# A nanobody against the sigma-54 factor RpoN

The target was a Bacillales sequence annotated as RNA polymerase sigma-54 factor RpoN, possibly a single domain of the protein.

Target sequence: MDDFHCVEAALAGDDGALKTLHDRYVDHIFQYAYMSANNYHDAEEITQDVFLKMARALHTFRGDSSFKTWLFKISRHCVIDYYKKK

Starting nanobody, numbered sequentially rather than by an antibody scheme: QVQLQESGGGLVQAGGSLRLSCAASGIDLEDAFVAWYRQTPGKQRERIAIIEIFGAIKYVDSVKGRFTISRDDAKNTMYLQMNSLIPEDTAVYYCNLVDLMSEEIENFWGRGTQVTVSS

The two are predicted to dock like this:
């Protein structure tokens, strides 16, 4: 099932589709956070924040970009927000 | 096949400048994390400069204001301009590319180029 269909299923209440998106991208998102933060512990916390925001914001994904690109944009915001709070 | 090839290293007197280049083939620098690392004898490799996939640039404090990372997407090449060199900058310098846009995470390293700063 491609990302678009996973998003549609997750929005329709299929929690398994949401878990599929998480499992598909968690390692990519961790690597993004680690490259940006240069700190393992911070990257772990940022990764958790990204997937919380993904679940809350999923209804805003319009398909104007790939889901991965959309998720990386969330990741960038999470990195910025994380270090504003520190 | 992906290859990263550094050039521009060498011997320079303190206060001098060098420009390192890293040419990429088999992969585009666009949409990747691109970084320079260095390694001195007896120490672990450290990241000194990075360009993130959305364009943010970061430096470690020891090189900030003296070194400039850049890339030229048309030439598929990243650069490190090194000014006001000091003997403590003596190291092997490595370019690094991390591609997250592929299904698999891909992390590539150059072979390294020696920079030696004499007093």
């Amino acid at each position: 099932m491609d990302d678009f269909h996973c998003v549609e299923a997750a929005l329709a209440g299929d929690d398994g589709a949401l878990k599929t998106l998480h499992d598909r991208y968690v390692d990519h998102i961790f690597q993004y956070a680690y490259m940006s933060a240069n700190n393992y512990h911070d990257a772990e916390e940022i990764t958790q924040d990204v997937f919380l925001k993904m679940a809350r914001a999923l209804h805003t994904f319009r398909g104007d970009s790939s889901f991965k690109t959309w998720l990386f944009k969330i990741s960038r915001h999470c990195v910025i927000d994380y270090y504003k709070k520190k | 096949q992906v290859q990263l090839q550094e050039s521009g290293g060498g011997l320079v007197q303190a206060g001098g400048s060098l420009r390192l280049s890293c040419a990429a083939s088999g992969i585009d620098l666009e949409d990747a994390f691109v970084a320079w690392y260095r390694q001195t004898p007896g120490k672990q490799r450290e990241r000194i400069a990075i360009i993130e996939i959305f364009g943010a640039i970061k430096y470690v404090d020891s090189v900030k204001g003296r070194f400039t990372i850049s890339r030229d997407d048309a030439k598929n090449t990243m650069y490190l301009q090194m000014n006001s060199l000091i003997p403590e900058d003596t190291a092997v310098y490595y370019c690094n590319l991390v591609d997250l846009m592929s299904e698999e995470i891909e992390n590539f390293w150059g072979r390294g180029t020696q920079v030696t700063v004499s007093s």

The site was mostly helical. One stretch of the target supplied His28, Gln31, Tyr32, Met35 and Ser36, and another supplied Lys68, Phe72, Lys73 and Arg76. The nanobody met it with all three CDR loops and framework Arg47. Each variant was made from the best design so far, called the reference, and compared with it. All structures, gains, losses and ties described here were computed, not measured.

1. L100M replaced a CDR3 leucine that lay against target Gln31, Tyr32 and Phe72. The variant was predicted to lose much affinity. Methionine kept those contacts and also reached target Met35, so lost contacts were not the explanation; the branched, less flexible leucine may simply have fitted better.

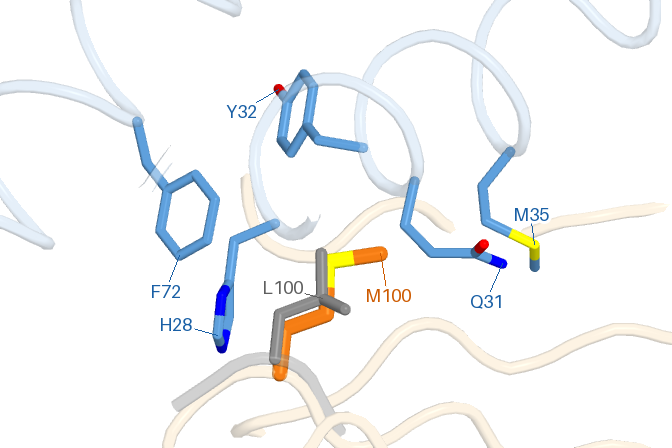
L100M beside target Gln31, Tyr32, Met35 and Phe72, with the old side chain gray, the new one orange and target residues blue. Dashes in these pictures mark polar contacts in a single prediction; the text follows the consensus of the predictions, so the two can differ.

2. E52N+I53V changed two CDR2 residues: Glu52, hydrogen-bonded to target Ser36, and Ile53, resting on target Tyr32 and Phe72. The modelled complex was far less favorable than the reference. No reliable binding geometry emerged. Both side chains became shorter and may have fallen short of their partners.

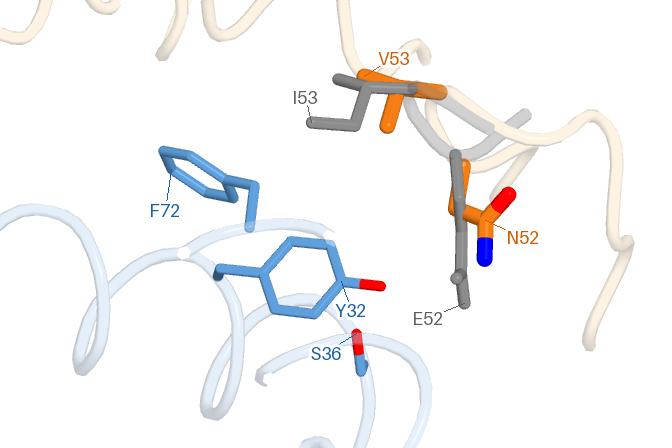
E52N+I53V with target Tyr32, Ser36 and Phe72.

3. E103D shortened a CDR3 glutamate whose backbone hydrogen-bonded to target His28. Predicted binding was about the same, and the reference was retained. The bond persisted, as was reasonable for a main-chain contact that did not depend on side-chain length.

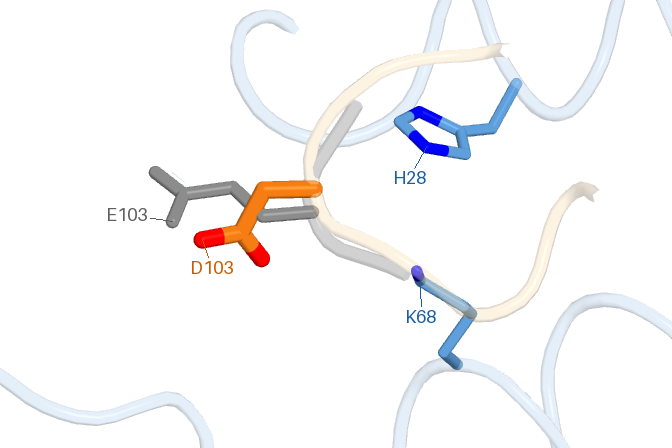
E103D with target His28 and Lys68.

4. N96T+L100R altered CDR3 at Asn96, which grazed target Met35, and at Leu100, seated on target Gln31, Tyr32 and Phe72. Computed engagement of the target fell sharply. The nanobody could not be placed with confidence. A charge among aromatic rings was a plausible cause, although the edits were not separated.

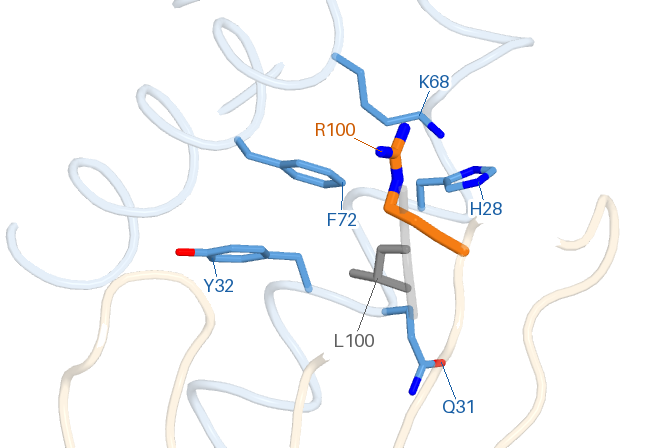
L100R, laid onto the earlier design's pose, near target Gln31, Tyr32, Lys68 and Phe72.

5. F33W+I50P enlarged CDR1 Phe33, which touched target Tyr32 and Met35, and replaced CDR2 Ile50, another neighbor of that methionine. A large loss of affinity was predicted. The binding mode became uncertain. Tryptophan may have crowded the site, or proline may have distorted the strand supporting CDR2.

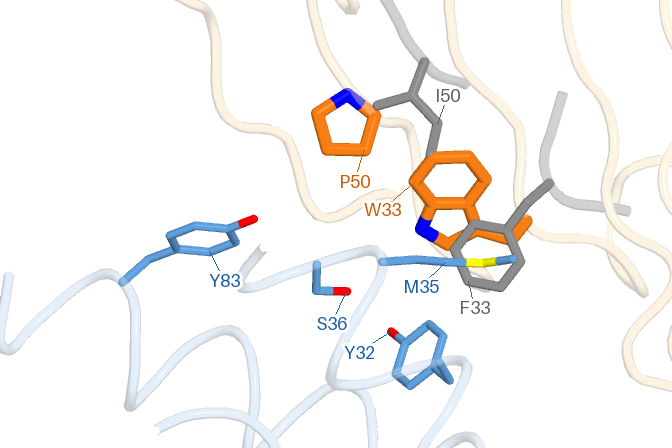
F33W+I50P with target Tyr32, Met35, Ser36 and Tyr83.

6. M101E put an acid in place of a CDR3 methionine that contacted target Phe72 and bonded through its backbone to target Lys68. In the model, the variant bound less favorably than the reference. The backbone bond survived but the Phe72 contact disappeared, suggesting that nonpolar surface mattered more here than a negative charge near the lysine.

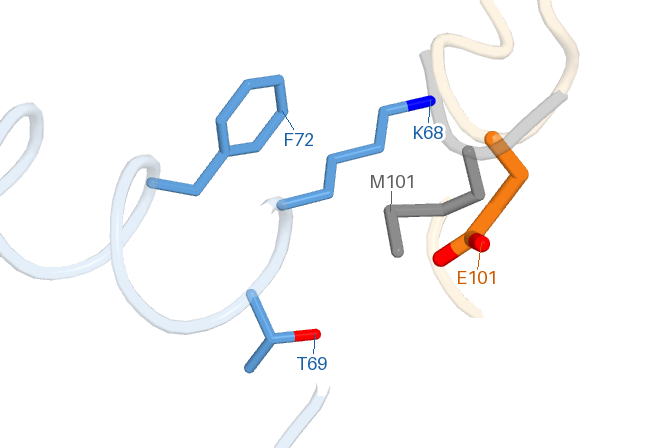
M101E with target Lys68, Thr69 and Phe72.

7. D28A+E104R replaced CDR1 Asp28, which had no stable target contact, and CDR3 Glu104, which only brushed target His28. Predicted binding was stronger, and this variant became the reference. Neither position gained a contact, leaving the result unexplained by direct interactions. A more positive overall charge or altered loop preferences may have contributed.

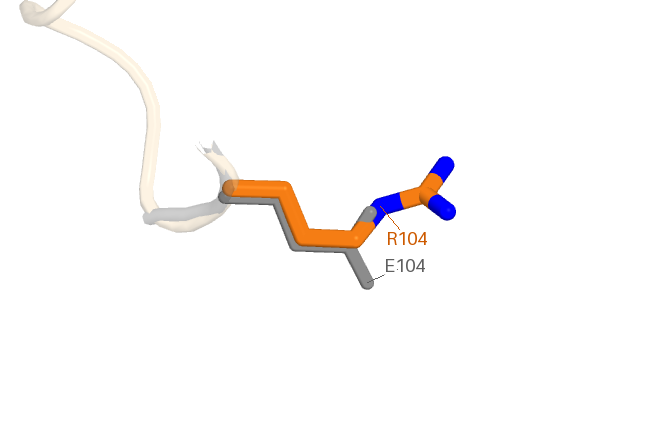
E104R, with no target residue close enough to be drawn.

8. F33I+E103N exchanged the CDR1 ring lying on target Tyr32 and Met35 and neutralized the CDR3 residue whose backbone bonded to target His28. Modelled engagement was greatly reduced. No dependable pose was found. Because position 103 had acted through its main chain, loss of the ring seemed the likelier cause, though this was not isolated.

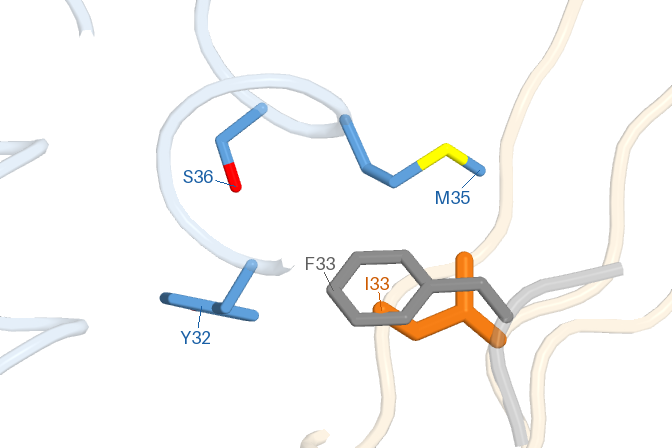
F33I with target Tyr32, Met35 and Ser36.

9. M101W introduced an indole where the binder's methionine met target Phe72 and, by its backbone, Lys68. The variant was expected to keep roughly the affinity of the reference and was not carried forward. Tryptophan preserved the backbone bond and spread across target Lys68, Thr69 and Phe72. There was apparently room for it, but broader contact brought no clear benefit.

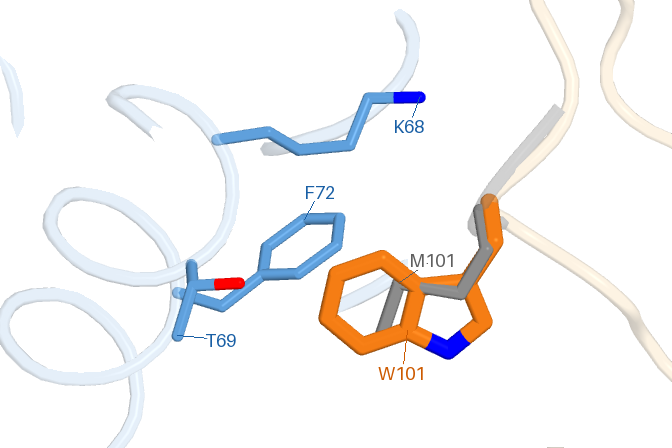
M101W with target Lys68, Thr69 and Phe72.

10. I50F+L100E enlarged the CDR2 isoleucine beside target Met35 and substituted an acid for the CDR3 leucine on target Gln31, Tyr32 and Phe72. The computed complex was much less favorable. Its arrangement was too uncertain to assign contacts. Burying a carboxylate would be costly, and the bulkier phenylalanine could also have interfered.

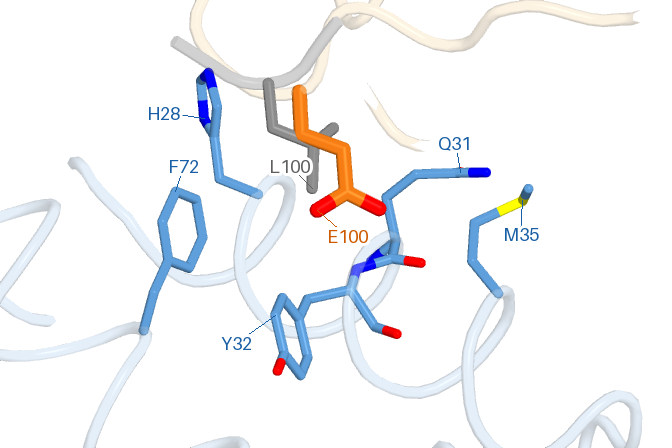
L100E, laid onto the earlier design's pose, near target Gln31, Tyr32, Met35 and Phe72.

11. F54Y+V98H added a hydroxyl to CDR2 Phe54, which touched target Tyr32, Phe72, Lys73 and Arg76, and replaced CDR3 Val98, next to target Met35. Predicted binding was far weaker. Tyrosine retained only the Phe72 and Arg76 contacts, while histidine still met Met35. Both edits brought polar atoms into nonpolar packing, and either could have been responsible.

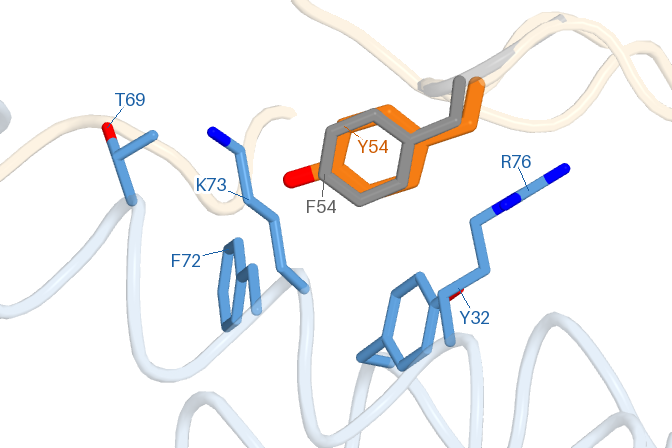
F54Y with target Tyr32, Phe72, Lys73 and Arg76.

12. F33N+K58A removed the CDR1 ring from target Tyr32 and Met35 and truncated CDR2 Lys58, which hydrogen-bonded to the backbone and side chain of target Ser36. Engagement dropped steeply in the prediction. The model offered no trustworthy pose, perhaps because hydrophobic packing and adjacent hydrogen bonds were removed together.

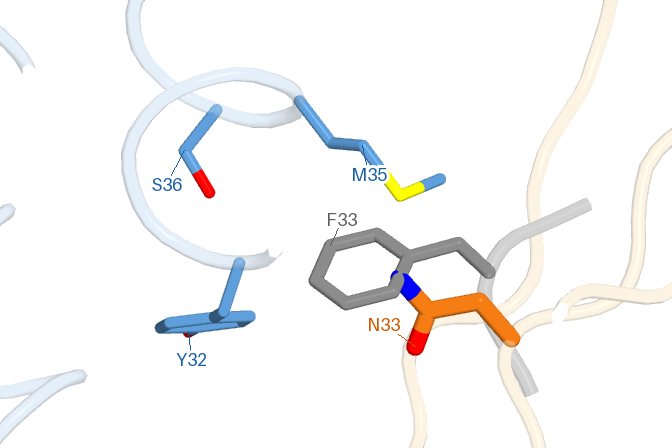
F33N with target Tyr32, Met35 and Ser36.

13. K58R exchanged that same CDR2 lysine, the partner of target Ser36, for arginine. The variant was predicted to gain affinity and became the reference. Arginine gave up the Ser36 bonds and lay against target Tyr83. Its longer reach and flat guanidinium group, well suited to aromatic rings, probably made the trade worthwhile.

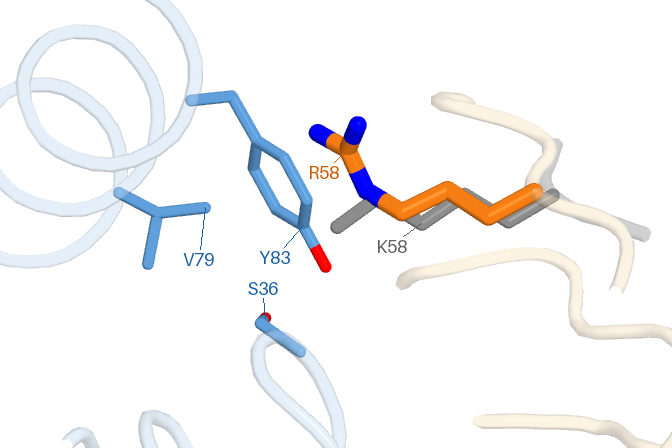
K58R with target Ser36, Val79 and Tyr83.

14. F33N+R58N placed asparagines where binder Phe33 met target Tyr32 and Met35 and where binder Arg58 met target Tyr83. In the model, the variant bound far less favorably. Its position on the target was unresolved. Small polar amides presumably could not replace the broad surfaces of the former side chains.

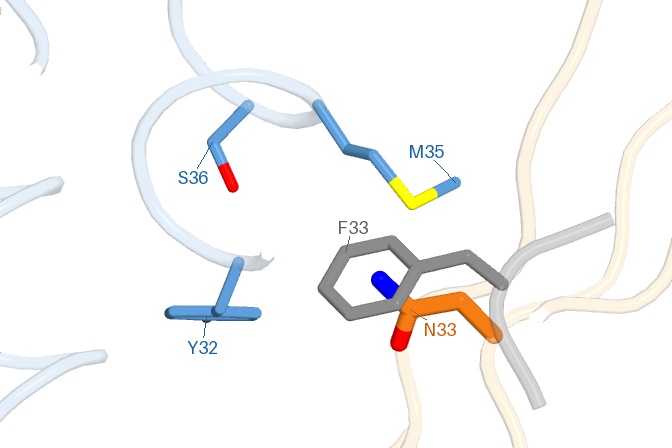
F33N beside target Tyr32, Met35 and Ser36.

15. F33V+S102A shrank the CDR1 residue on target Tyr32 and Met35 and removed the hydroxyl of CDR3 Ser102, whose backbone bonded to target His28 and Lys68. Computed binding was much weaker. No convincing pose remained, as with every variant lacking Phe33. That pattern implicated the ring, although a second edit had always been present.

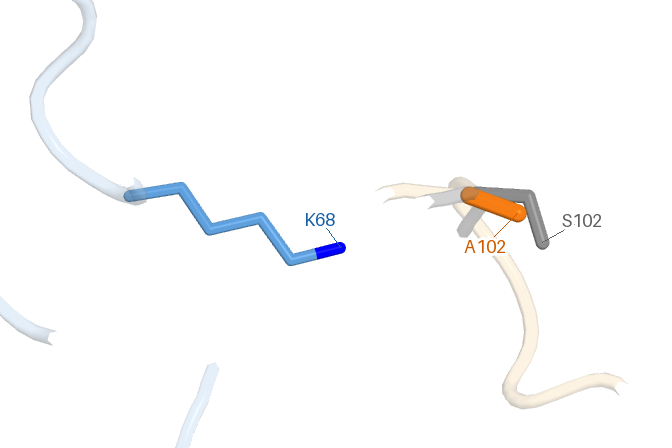
S102A with target Lys68.

16. A56D+M101W added an acid at CDR2 Ala56, which had no lasting target contact, and again replaced the CDR3 methionine beside target Lys68 and Phe72. Predicted engagement improved, and both edits entered the reference. Binder Asp56 formed a salt bridge with target Arg76, while Trp101 covered target Lys68, Thr69 and Phe72 and kept its backbone bond. Since M101W alone had been neutral in an earlier reference, the salt bridge was the likelier source of the gain.

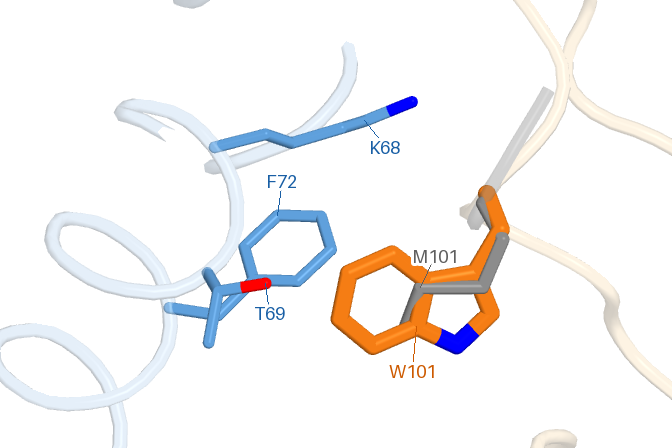
M101W beside target Lys68, Thr69 and Phe72.

17. A32N+S102K changed CDR1 Ala32, which lacked a persistent target contact, and CDR3 Ser102, bonded through its backbone to target His28 and Lys68. Affinity was predicted to rise, and the variant became the reference. Binder Asn32 acquired no steady contact and Lys102 kept the same backbone bonds. The contacts therefore did not explain the gain, and neither edit could be credited alone.

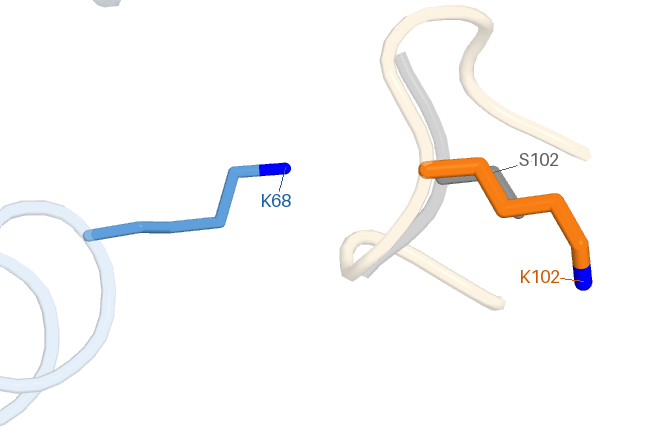
S102K with target Lys68.

The best design was variant 17, carrying D28A+A32N+A56D+K58R+M101W+S102K+E104R. It was predicted to bind far better than the starting nanobody, with a confidently modelled interface.

Final sequence: QVQLQESGGGLVQAGGSLRLSCAASGIALEDNFVAWYRQTPGKQRERIAIIEIFGDIRYVDSVKGRFTISRDDAKNTMYLQMNSLIPEDTAVYYCNLVDLWKERIENFWGRGTQVTVSS

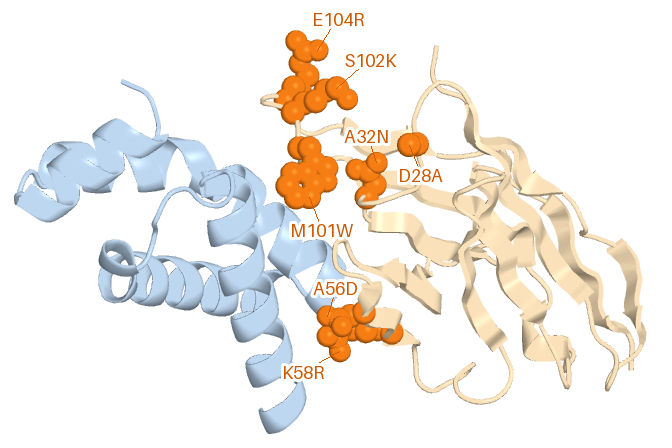
The final complex, with the target pale blue, the binder pale orange and side chains that differ from the start as orange spheres.

The predictions favored a binder that covered target Tyr32, Met35 and Phe72 with nonpolar side chains: phenyl rings at binder positions 33 and 54, and branched aliphatic residues at 50, 53, 98 and 100. The evidence was most direct for Leu100, where even methionine was costly; the others were changed only in pairs. Binder position 101 accepted methionine or tryptophan, both of which reached target Phe72.

Around this core, the favored design had an aspartate at 56 facing target Arg76 and an arginine at 58 against target Tyr83. It retained hydrogen bonds from binder Arg47 to the backbone of target Met35 and from binder Glu52 to target Ser36, along with the packing of binder Ile105 against target Asp27, His28 and Gln31. The CDR3 backbone from 100 to 103 held target His28 and Lys68, leaving some freedom of side chain at 102 and 103.

The predictions argued against replacing binder Phe33 or Leu100, putting glutamate at 101, or bringing polar or charged groups into the core. They favored leaving that core intact and seeking gains at its rim.